# A helical minibinder on the loop-lined face of 5-hydroxyisourate hydrolase

## The covered surface

The binder lies across a face of the target built from strand edges and loops. At its center is a greasy patch made by the target's Ala61, Trp62, Leu63, Pro64, Val76 and Cys77. On one side runs a loop rich in small residues, Ser66 to Gly72, leading to Glu73. On the other is a polar rim with Arg28, Gln52, Asp54 and Asp55, while Asp81 sits beyond the patch on a short helix.

The target is 5-hydroxyisourate hydrolase from *Thermothelomyces*, and the sequence shown may be one domain of it. Structures and rankings alike come from a prediction model; nothing here was measured.

Target sequence: MTGPAEAKDRITCHVLDTTLGRPARNVRVKLELISTEVAPTTPPPHRVFESQTDDDGRVRAWLPYSSATSSGEVPVCTLEDVLGGIRGPSRWTLRFDSAAYFGGTDKTFYPEVDVTFTVREGERYHVPLLLAPYGYSTYRGS

The starting design is a 74-residue minibinder that uses two of its helices. Helix 2 runs along the serine-rich loop, with the binder's Arg32 paired to the target's Glu73. Helix 3 crosses the greasy patch through the binder's Phe57, Leu60 and Phe61, then reaches the polar rim with Ile64, Arg67, Glu68 and Arg70.

Starting design: SREAEIEAALELLDRLAAKYGAPRLFVRQMQRAKEYVRKSGYSDKRFQRELRKILKFIYLFAEIREREMRAAAQ

The two are predicted to dock like this:
Amino acid sequence: MTGPAEAKDRITCHVLDTTLGRPARNVRVKLELISTEVAPTTPPPHRVFESQTDDDGRVRAWLPYSSATSSGEVPVCTLEDVLGGIRGPSRWTLRFDSAAYFGGTDKTFYPEVDVTFTVREGERYHVPLLLAPYGYSTYRGS
Amino acid sequence: SREAEIEAALELLDRLAAKYGAPRLFVRQMQRAKEYVRKSGYSDKRFQRELRKILKFIYLFAEIREREMRAAAQ
């Protein structure tokens, strides 16, 4: 059975390996809610999401992060569920595990690349990362 | 029947979760969905949303797992 048709989550990213000139596959990525400007009436059930880049170097959808200490009693929520419960701007960080991608912390000056940005209600965001062992850059299109 | 179709979908979720070693978070949510379906029947739109959500996550987890296995084999 093929999976359900995948709508993209409202926050996406991609990684290009600029040394090789190709998509960076299997980059582990976390997406973390850092803060909200308006105190939520109900605490968000998940503050951390995780995924990996696909063969095109893209993350289009997120899993709620489940640590080894999780009881498993927290309801499973999508990123859209969490975003829908936030009023006003919120601050989020993408954390790219570049060390694992390059094969060790001794293979890059940047063992982790963190990109922090503001998310506004109802908006969609895509975050590109141009990644090399000794340099990186990111940008916002329009 | 509709009930048989629902139970088949729940069985599929169990098989996928077991095959790919789904995290405990998703397994517990599957158990709640099964309990809800049996208590309330398939016609409830809330059940359909929860089932689609769980299937989406298990399928995404499976895709990630498969890519990891391919990378390890190279």

Each step below made two changes to the parent sequence, the best-ranked design up to that point.

## Helix 2 beside Val76 and Pro64

Step 1 combined Q29L on helix 2 with L55K on helix 3. The binder's Gln29 had packed against the target's Val76, while Leu55 had no steady contact with the target. The pair was predicted to boost binding by a large margin, and both changes entered the parent sequence. Leu29 still packed on Val76, and Lys55 came loosely near the target's Met1 and Pro4. A nonpolar side chain probably suits Val76 better than an amide does, though the two changes were not separated. Some packing by the binder's Leu25 and Phe26 was lost along the way.

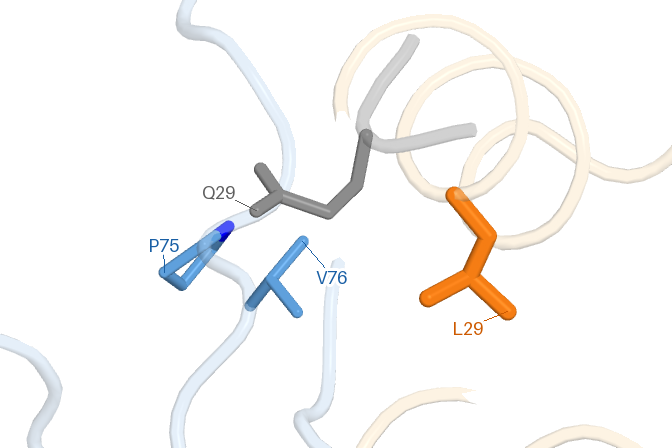
Close-up of Q29L near the target's Pro75 and Val76, with the old side chain gray, the new one orange and the target's residues blue. Here and below, any dashes link polar atoms that lie close in one sampled model; the text follows the consensus of the predictions, so the two can differ.

Step 2 tried A22I, in the loop before helix 2, with L25E. Ala22 had no steady target contact; the binder's Leu25 packed on the target's Pro64. This version ranked lower in silico, so the parent sequence stayed as it was. Ile22 still had no steady contact, and Glu25 only grazed the target's Ser66. A charged side chain was likely a poor replacement for the nonpolar packing on Pro64.

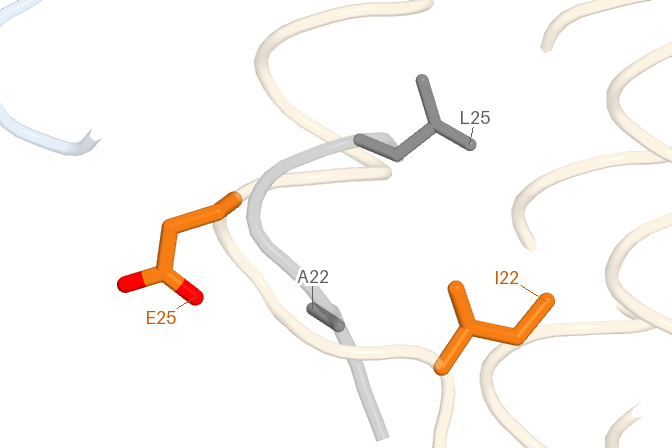
Close-up of L25E and A22I, with the old binder laid onto the new pose; no target residue is close enough to be drawn.

Step 3 paired L25N with K55R. Leu25 again started from its packing on the target's Pro64, and Lys55 from its loose approach to Met1 and Pro4. The result was a poorer predicted binder, and neither change was kept. Asn25 made only slight contact with the target's Tyr65 and Ser66, and Arg55 had no steady partner. The binder's Ile64 gained packing on Ser51, but Lys53 lost Val76 and Phe57 lost Cys77. As with glutamate, a polar side chain probably could not replace leucine's packing on Pro64.

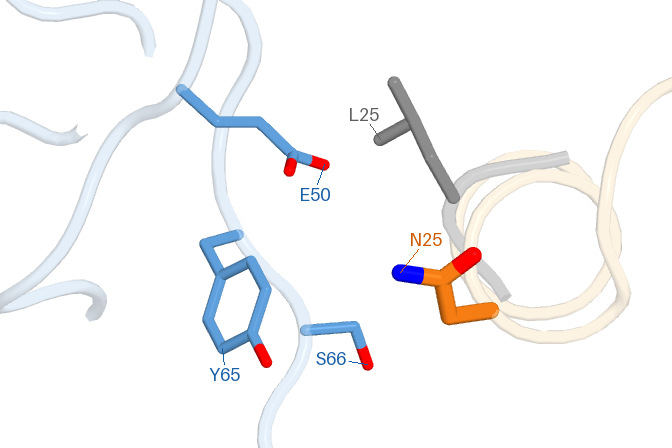
Close-up of L25N near the target's Glu50, Tyr65 and Ser66, with the old binder laid onto the new pose.

## Helix 3 at the Gln52 rim

Step 4 placed two histidines on helix 3, I64H and E68H. The binder's Ile64 had packed on the target's Gln52, and Glu68 had both packed on Gln52 and hydrogen-bonded to it. Predicted binding was much reduced, and the parent sequence was unchanged. His64 gained a side-chain hydrogen bond to Ser51 and a backbone one to Gln52, but His68 was left with only a light touch on Gln52. Elsewhere, Lys53 lost its contacts with Val76 and Phe61 its packing on Leu63. Those losses in the greasy patch may have outweighed the new polar contacts.

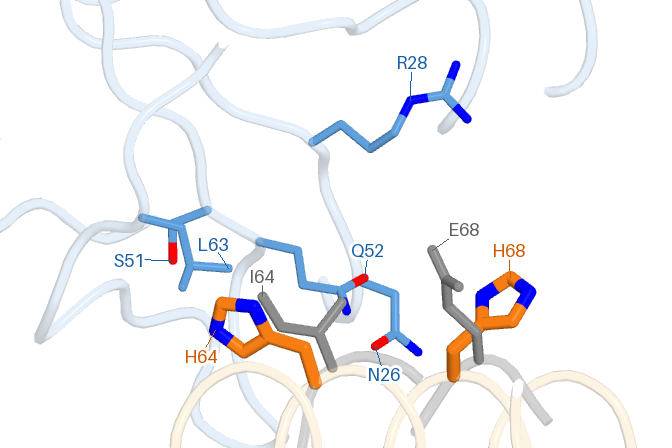
Close-up of I64H and E68H near the target's Asn26, Arg28, Ser51, Gln52 and Leu63.

## Helix 3 across the greasy patch

Step 5 changed two neighbors, L60K and F61Y. The binder's Leu60 packed on the target's Ala61, Trp62 and Leu63, and Phe61 also packed on Leu63. The pair was predicted to diminish binding severely and was dropped. The model did not settle on a reliable pose, so there are no new contacts to interpret. Putting a lysine's charge among nonpolar neighbors is a plausible cause, but the pair leaves it unproven.

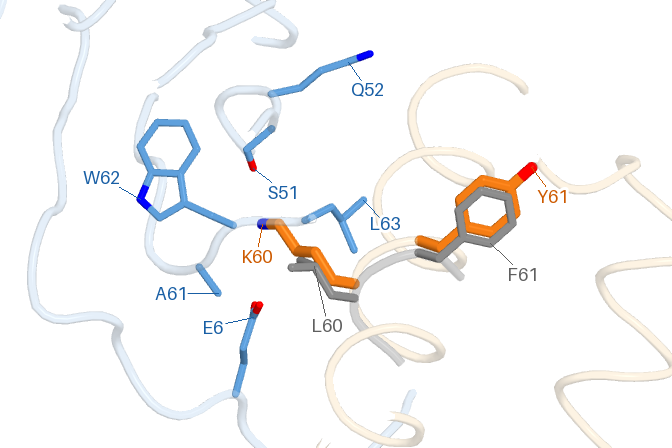
Close-up of L60K and F61Y near the target's Glu6, Ser51, Gln52, Ala61, Trp62 and Leu63.

Step 6 brought F57W and L60V. The binder's Phe57 packed on the target's Leu63, Pro64, Val76, Cys77 and Thr78, while Leu60 covered Ala61, Trp62 and Leu63. The variant fell far below the parent sequence in the predicted ranking, and the parent was retained. Trp57 no longer reached Cys77 or Thr78, and Val60 kept only Leu63. Phe26 did regain Leu63, but Lys53 lost its hydrogen bond to the backbone of Val76. The likely problem is size: one side chain became bulkier and the other shorter, and coverage of the patch shrank.

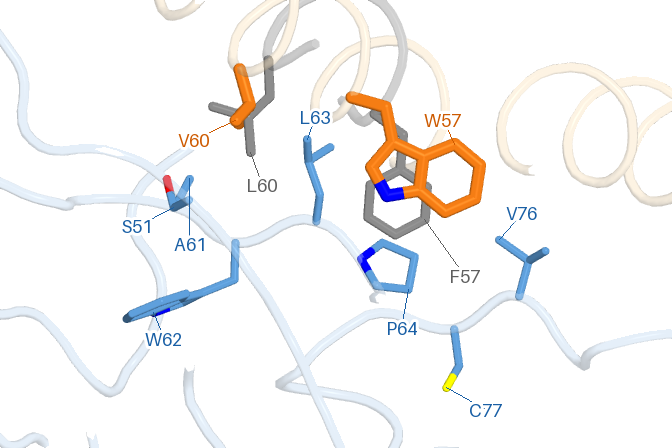
Close-up of F57W and L60V near the target's Ser51, Ala61, Trp62, Leu63, Pro64, Val76 and Cys77.

## Position 25 and the target's Glu50

Step 7 joined L25R to K45E. The binder's Leu25 packed on the target's Pro64, and Lys45 touched nothing steadily. The combination underperformed in silico and was not carried forward. Yet Arg25 formed a salt bridge with the target's Glu50 and packed on Tyr65, Arg32 gained a hydrogen bond to Ser66, and Glu45 remained without a contact. The new charge pairing suits an acidic partner, but apparently did not make up for the lost packing on Pro64.

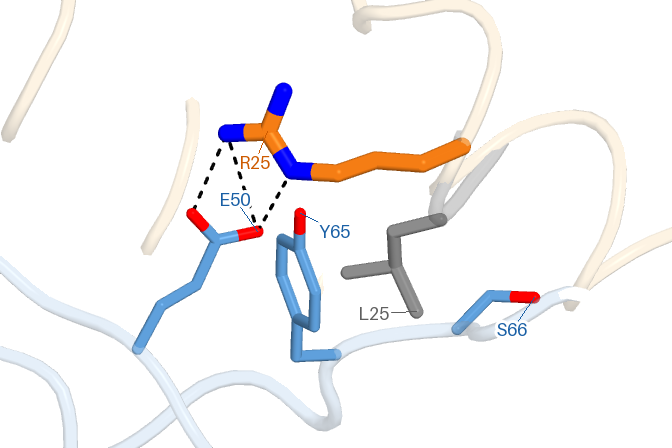
Close-up of L25R near the target's Glu50, Tyr65 and Ser66, with the old binder laid onto the new pose.

## Around Leu63

Step 8 exchanged side chains of similar character, F57I and I64L. Phe57 still spanned the target's Leu63, Pro64, Val76, Cys77 and Thr78, and Ile64 packed on Gln52. This was a much poorer predicted binder, and the parent sequence stood. Leu64 reached Ser51, Gln52 and Leu63, but Ile57 lost Cys77 and Thr78. Lys53 gave up Val76 while packing on Asp81. Isoleucine is nonpolar but lacks an aromatic ring, and probably covers less of the patch.

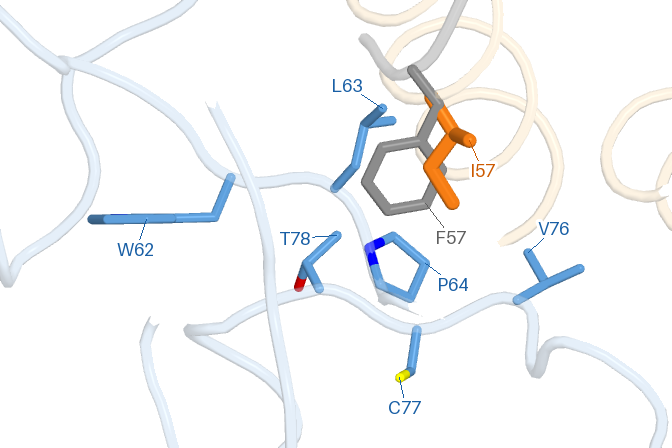
Close-up of F57I near the target's Trp62, Leu63, Pro64, Val76, Cys77 and Thr78.

Step 9 made K34I on helix 2 and F61Y on helix 3. Lys34 had no steady contact, and the binder's Phe61 packed on the target's Leu63. The pair was a better predicted binder, and both changes joined the parent sequence. Ile34 still touched nothing steadily, while Tyr61 kept the packing on Leu63. Phe26 regained Leu63, although Lys53 lost its packing on Val76 and Phe57 lost Cys77. Tyrosine keeps the aromatic ring, which may be why it was tolerated here, but the contacts do not account for the gain.

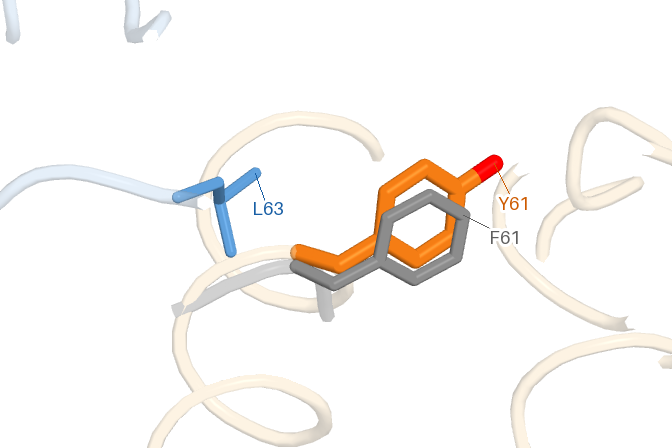
Close-up of F61Y near the target's Leu63.

## The serine-rich loop and the edges of the patch

Step 10 tested L25Y with E68H. In the new parent sequence the binder's Leu25 packed on the target's Ser67 and Ala68, while Glu68 packed on and hydrogen-bonded to Gln52. Predicted binding was essentially unchanged, and the changes were not kept. Tyr25 lightly touched Ser66, Ser67 and Ala68, and His68 came only loosely near Asn26 and Gln52. Why these weaker contacts cost so little is not clear from the model.

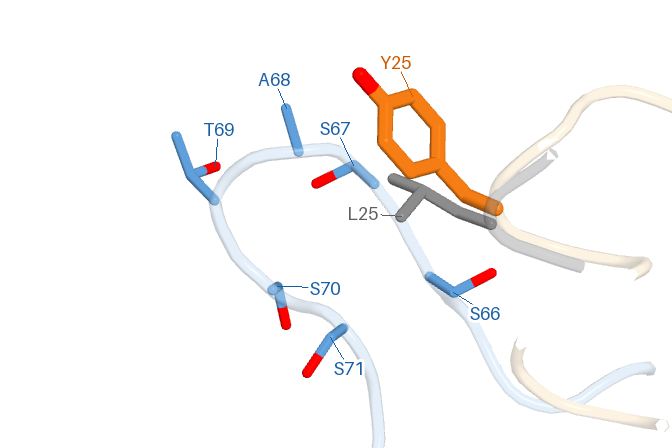
Close-up of L25Y near the target's Ser66, Ser67, Ala68, Thr69, Ser70 and Ser71.

Step 11 shortened two side chains, R32S and F57N. The binder's Arg32 hydrogen-bonded to the target's Ser71 and to the backbone of Gly72, and packed on Val74. Phe57 packed on Leu63, Pro64, Val76 and Thr78. The model ranked this variant far lower, leaving the parent sequence in place. Ser32 kept only the Gly72 hydrogen bond, and Asn57 only Leu63 and Pro64. A new hydrogen bond from Arg67 to the backbone of Gln52 did not rescue the design. A small polar side chain at 57 likely leaves the greasy patch poorly covered.

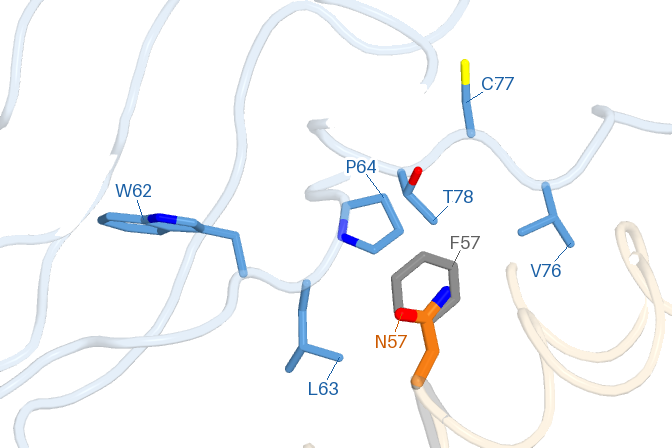
Close-up of F57N near the target's Trp62, Leu63, Pro64, Val76, Cys77 and Thr78.

Step 12 tried F57Y with A71L. Phe57 had the same four packing partners as before, and the binder's Ala71 lightly touched the target's Asn26. Predicted binding was reduced, so both changes were set aside. On paper the interface had grown: Tyr57 kept all its packing and added hydrogen bonds to the backbone of Cys77 and Thr78, while Leu71 packed on Asn26. The contacts do not explain the drop; a polar hydroxyl in a nonpolar patch may carry a cost they do not show.

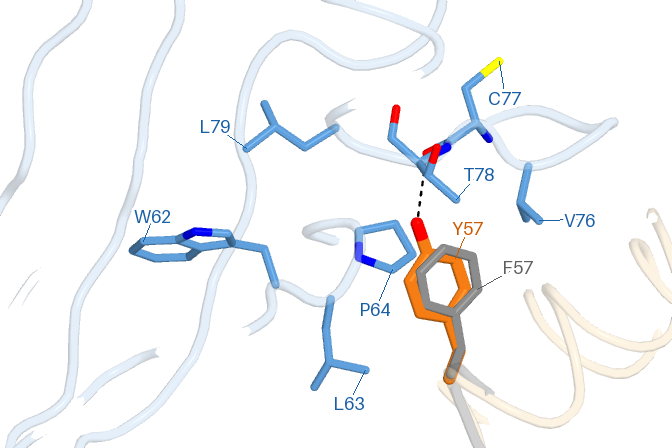
Close-up of F57Y near the target's Trp62, Leu63, Pro64, Val76, Cys77, Thr78 and Leu79.

Step 13 altered helix 2 with F26W and Y36S. The binder's Phe26 packed on the target's Leu63, and Tyr36 on Val74 and Pro75. The variant ranked lower by prediction, and the parent sequence remained. Trp26 left Leu63 for a light touch on Pro64 and Ser66, and Ser36 kept Val74 but lost Pro75. The binder's Glu68 gained a salt bridge with the target's Arg28. Serine is probably too small to replace tyrosine's packing, though the share owed to each change is unknown.

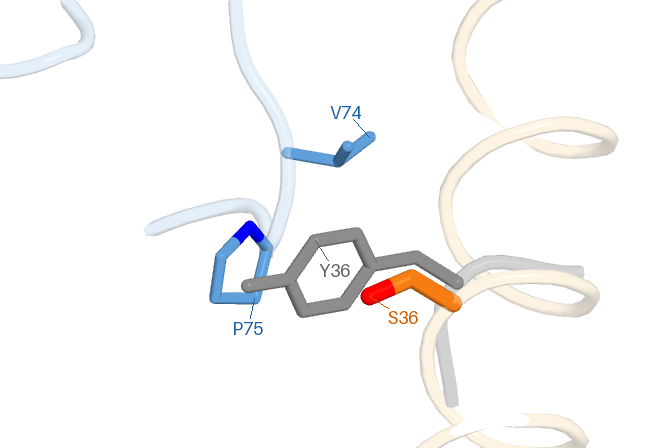
Close-up of Y36S near the target's Val74 and Pro75.

Step 14 returned to A22I and L25E, now in a parent sequence that carried Ile34 and Tyr61. Ala22 had no steady contact, and Leu25 packed on the target's Ser67 and Ala68 rather than on Pro64. This time the pair outperformed its parent in silico, and both changes were kept. Glu25 packed on Ser66, Ser67 and Ala68, and its backbone hydrogen-bonded to Ser66; Ile22 still touched nothing steadily. Lys53 regained Val76 and Phe57 regained Cys77. A polar residue may fit beside these serines once leucine's packing on Pro64 is no longer at stake.

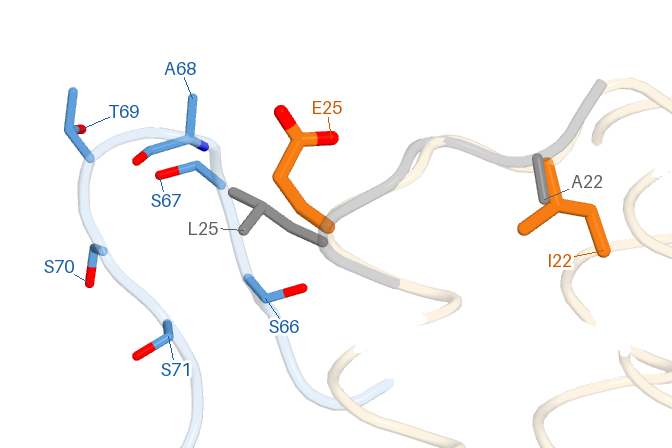
Close-up of L25E and A22I near the target's Ser66, Ser67, Ala68, Thr69, Ser70 and Ser71.

## Position 57 and its surroundings

Step 15 set F57N beside R70L. The binder's Phe57 packed on the target's Leu63, Pro64, Val76, Cys77 and Thr78, and Arg70 formed a salt bridge with Asp55. The changes were predicted to weaken binding and went no further. Asn57 held only Leu63, Leu70 had no steady contact, and Lys53 lost its contacts with Val76. Both nonpolar coverage and a charge pairing were lost, and either could have contributed.

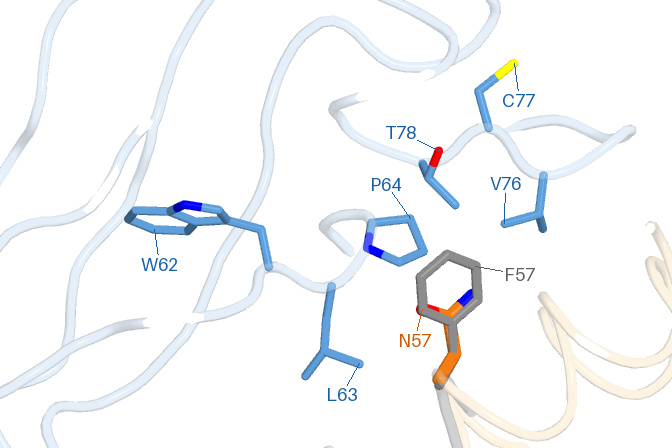
Close-up of F57N near the target's Trp62, Leu63, Pro64, Val76, Cys77 and Thr78.

Step 16 introduced L29R and F57H. The binder's Leu29 packed on the target's His46, Pro64, Gly72 and Val76, and Phe57 kept its five partners. The model placed the result far below the parent sequence, which was retained. Arg29 packed only on Ser71, and His57 lost Cys77 and Thr78. Glu25 and Phe26 also lost packing, against small gains by Ile54 and Arg67. More polar side chains at both sites probably suited the nonpolar surface poorly.

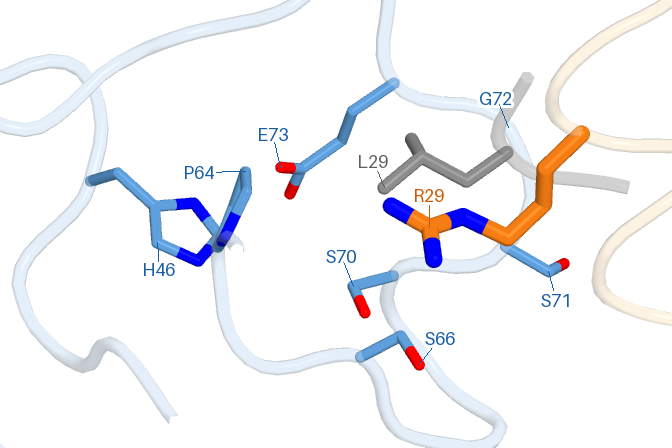
Close-up of L29R near the target's His46, Pro64, Ser66, Ser70, Ser71, Gly72 and Glu73.

Step 17 combined L16S on helix 1 with F57D. Leu16 had no steady target contact, while Phe57 covered the same five target residues. Predicted binding collapsed, and the parent sequence was untouched. No trustworthy pose emerged, so the new contacts cannot be read. A negative charge facing a nonpolar patch is a likely contributor, but L16S was not tested alone.

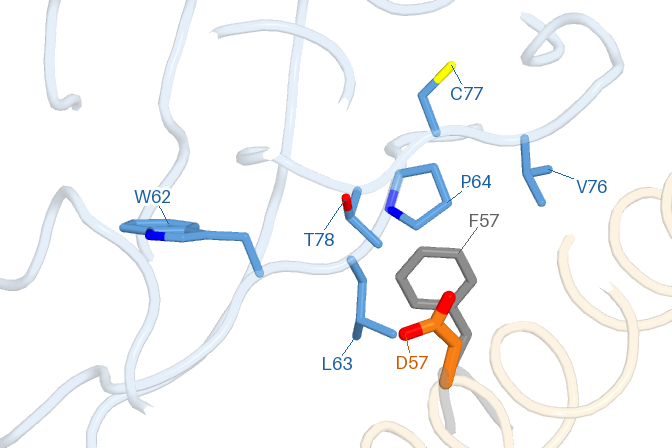
Close-up of F57D near the target's Trp62, Leu63, Pro64, Val76, Cys77 and Thr78, with the variant laid onto the earlier design's pose.

## The charged rim and the neighboring helix face

Step 18 made E68P and R70F. The binder's Glu68 formed a salt bridge with the target's Arg28 and both packed on and hydrogen-bonded to Gln52; Arg70 was paired with Asp55. This variant was a far poorer predicted binder, and neither change was adopted. Pro68 only skimmed Asn26, and Phe70 packed on the target's Arg25. Arg32 gained a hydrogen bond to the backbone of Ser70, while Leu29 lost Gly72. Losing two charge pairings at once is the simplest explanation.

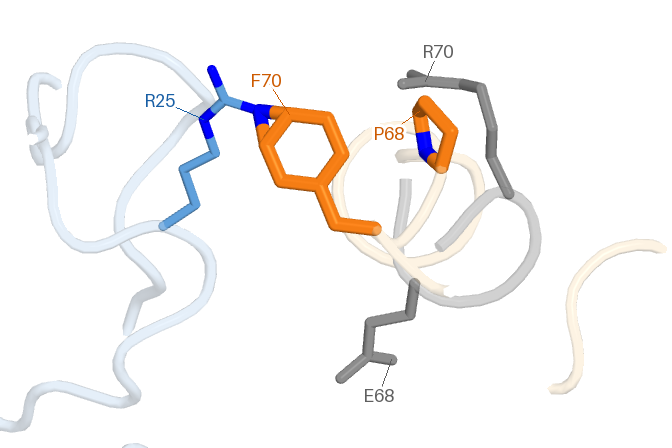
Close-up of E68P and R70F near the target's Arg25, with the old binder laid onto the new pose.

Step 19 tried E63H and E66L. Neither of the binder's glutamates had a steady target contact. The variant ranked level with its parent in silico, and the parent sequence was kept. His63 packed on the target's Met1, while Leu66 still touched nothing steadily. One added contact at the edge apparently made little difference.

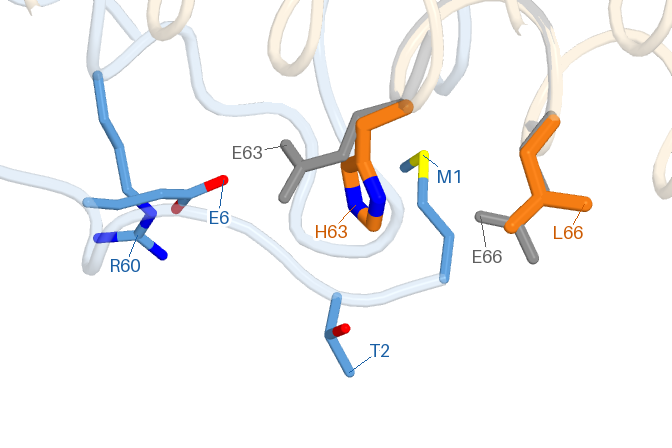
Close-up of E63H and E66L near the target's Met1, Thr2, Glu6 and Arg60.

## The finished design

The best-ranked design was the one reached at step 14. It carries A22I, L25E, Q29L, K34I, L55K and F61Y, and is predicted to bind far better than the starting design, with a confidently modelled interface.

Final design: SREAEIEAALELLDRLAAKYGIPREFVRLMQRAIEYVRKSGYSDKRFQRELRKIKKFIYLYAEIREREMRAAAQ

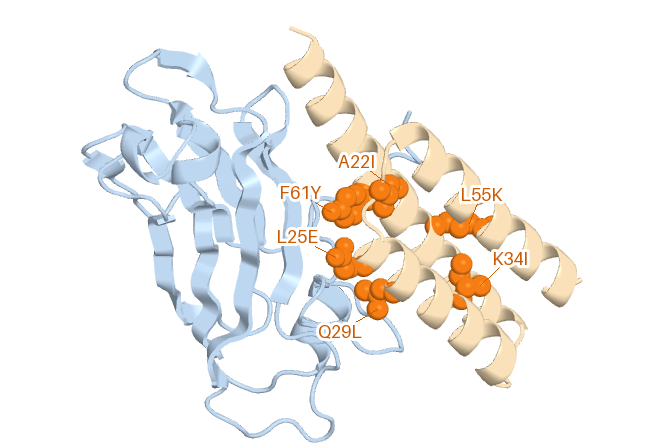
The whole final complex, with the target pale blue, the binder pale orange and the side chains that differ from the start shown as orange spheres.

## What this target wants from a binder

The predictions favor a nonpolar center. Position 57 gives the most consistent signal: tryptophan, isoleucine, asparagine, tyrosine, histidine and aspartate all ranked below phenylalanine, although each came with a second change. Phenylalanine there covers the target's Leu63, Pro64, Val76, Cys77 and Thr78. Leucine looks preferable at 60, since lysine and valine both appeared in much weaker variants. At 61, the aromatic ring of tyrosine kept its packing on Leu63 in the best design.

On helix 2, leucine is favored at 29, against Val76 and Pro64; arginine there came with a large predicted loss, shared with F57H. Phe26 and Tyr36 are worth keeping, though they were changed only together. Position 25 depends on context: glutamate ranked lower in one parent sequence and higher in another, where it sat beside Ser66, Ser67 and Ala68.

Around the center, the model favors polar and charged side chains matched to their partners. The binder's Lys53 faces Asp81, Arg32 reaches the backbone of Gly72, Glu68 meets Arg28 and Gln52, and Arg70 pairs with Asp55. Lys53 was never changed, and the evidence for the others comes from paired changes; E68H even appeared once without a net predicted loss. What to avoid is charge or small polar side chains over the greasy patch, and trading its coverage for new polar contacts elsewhere.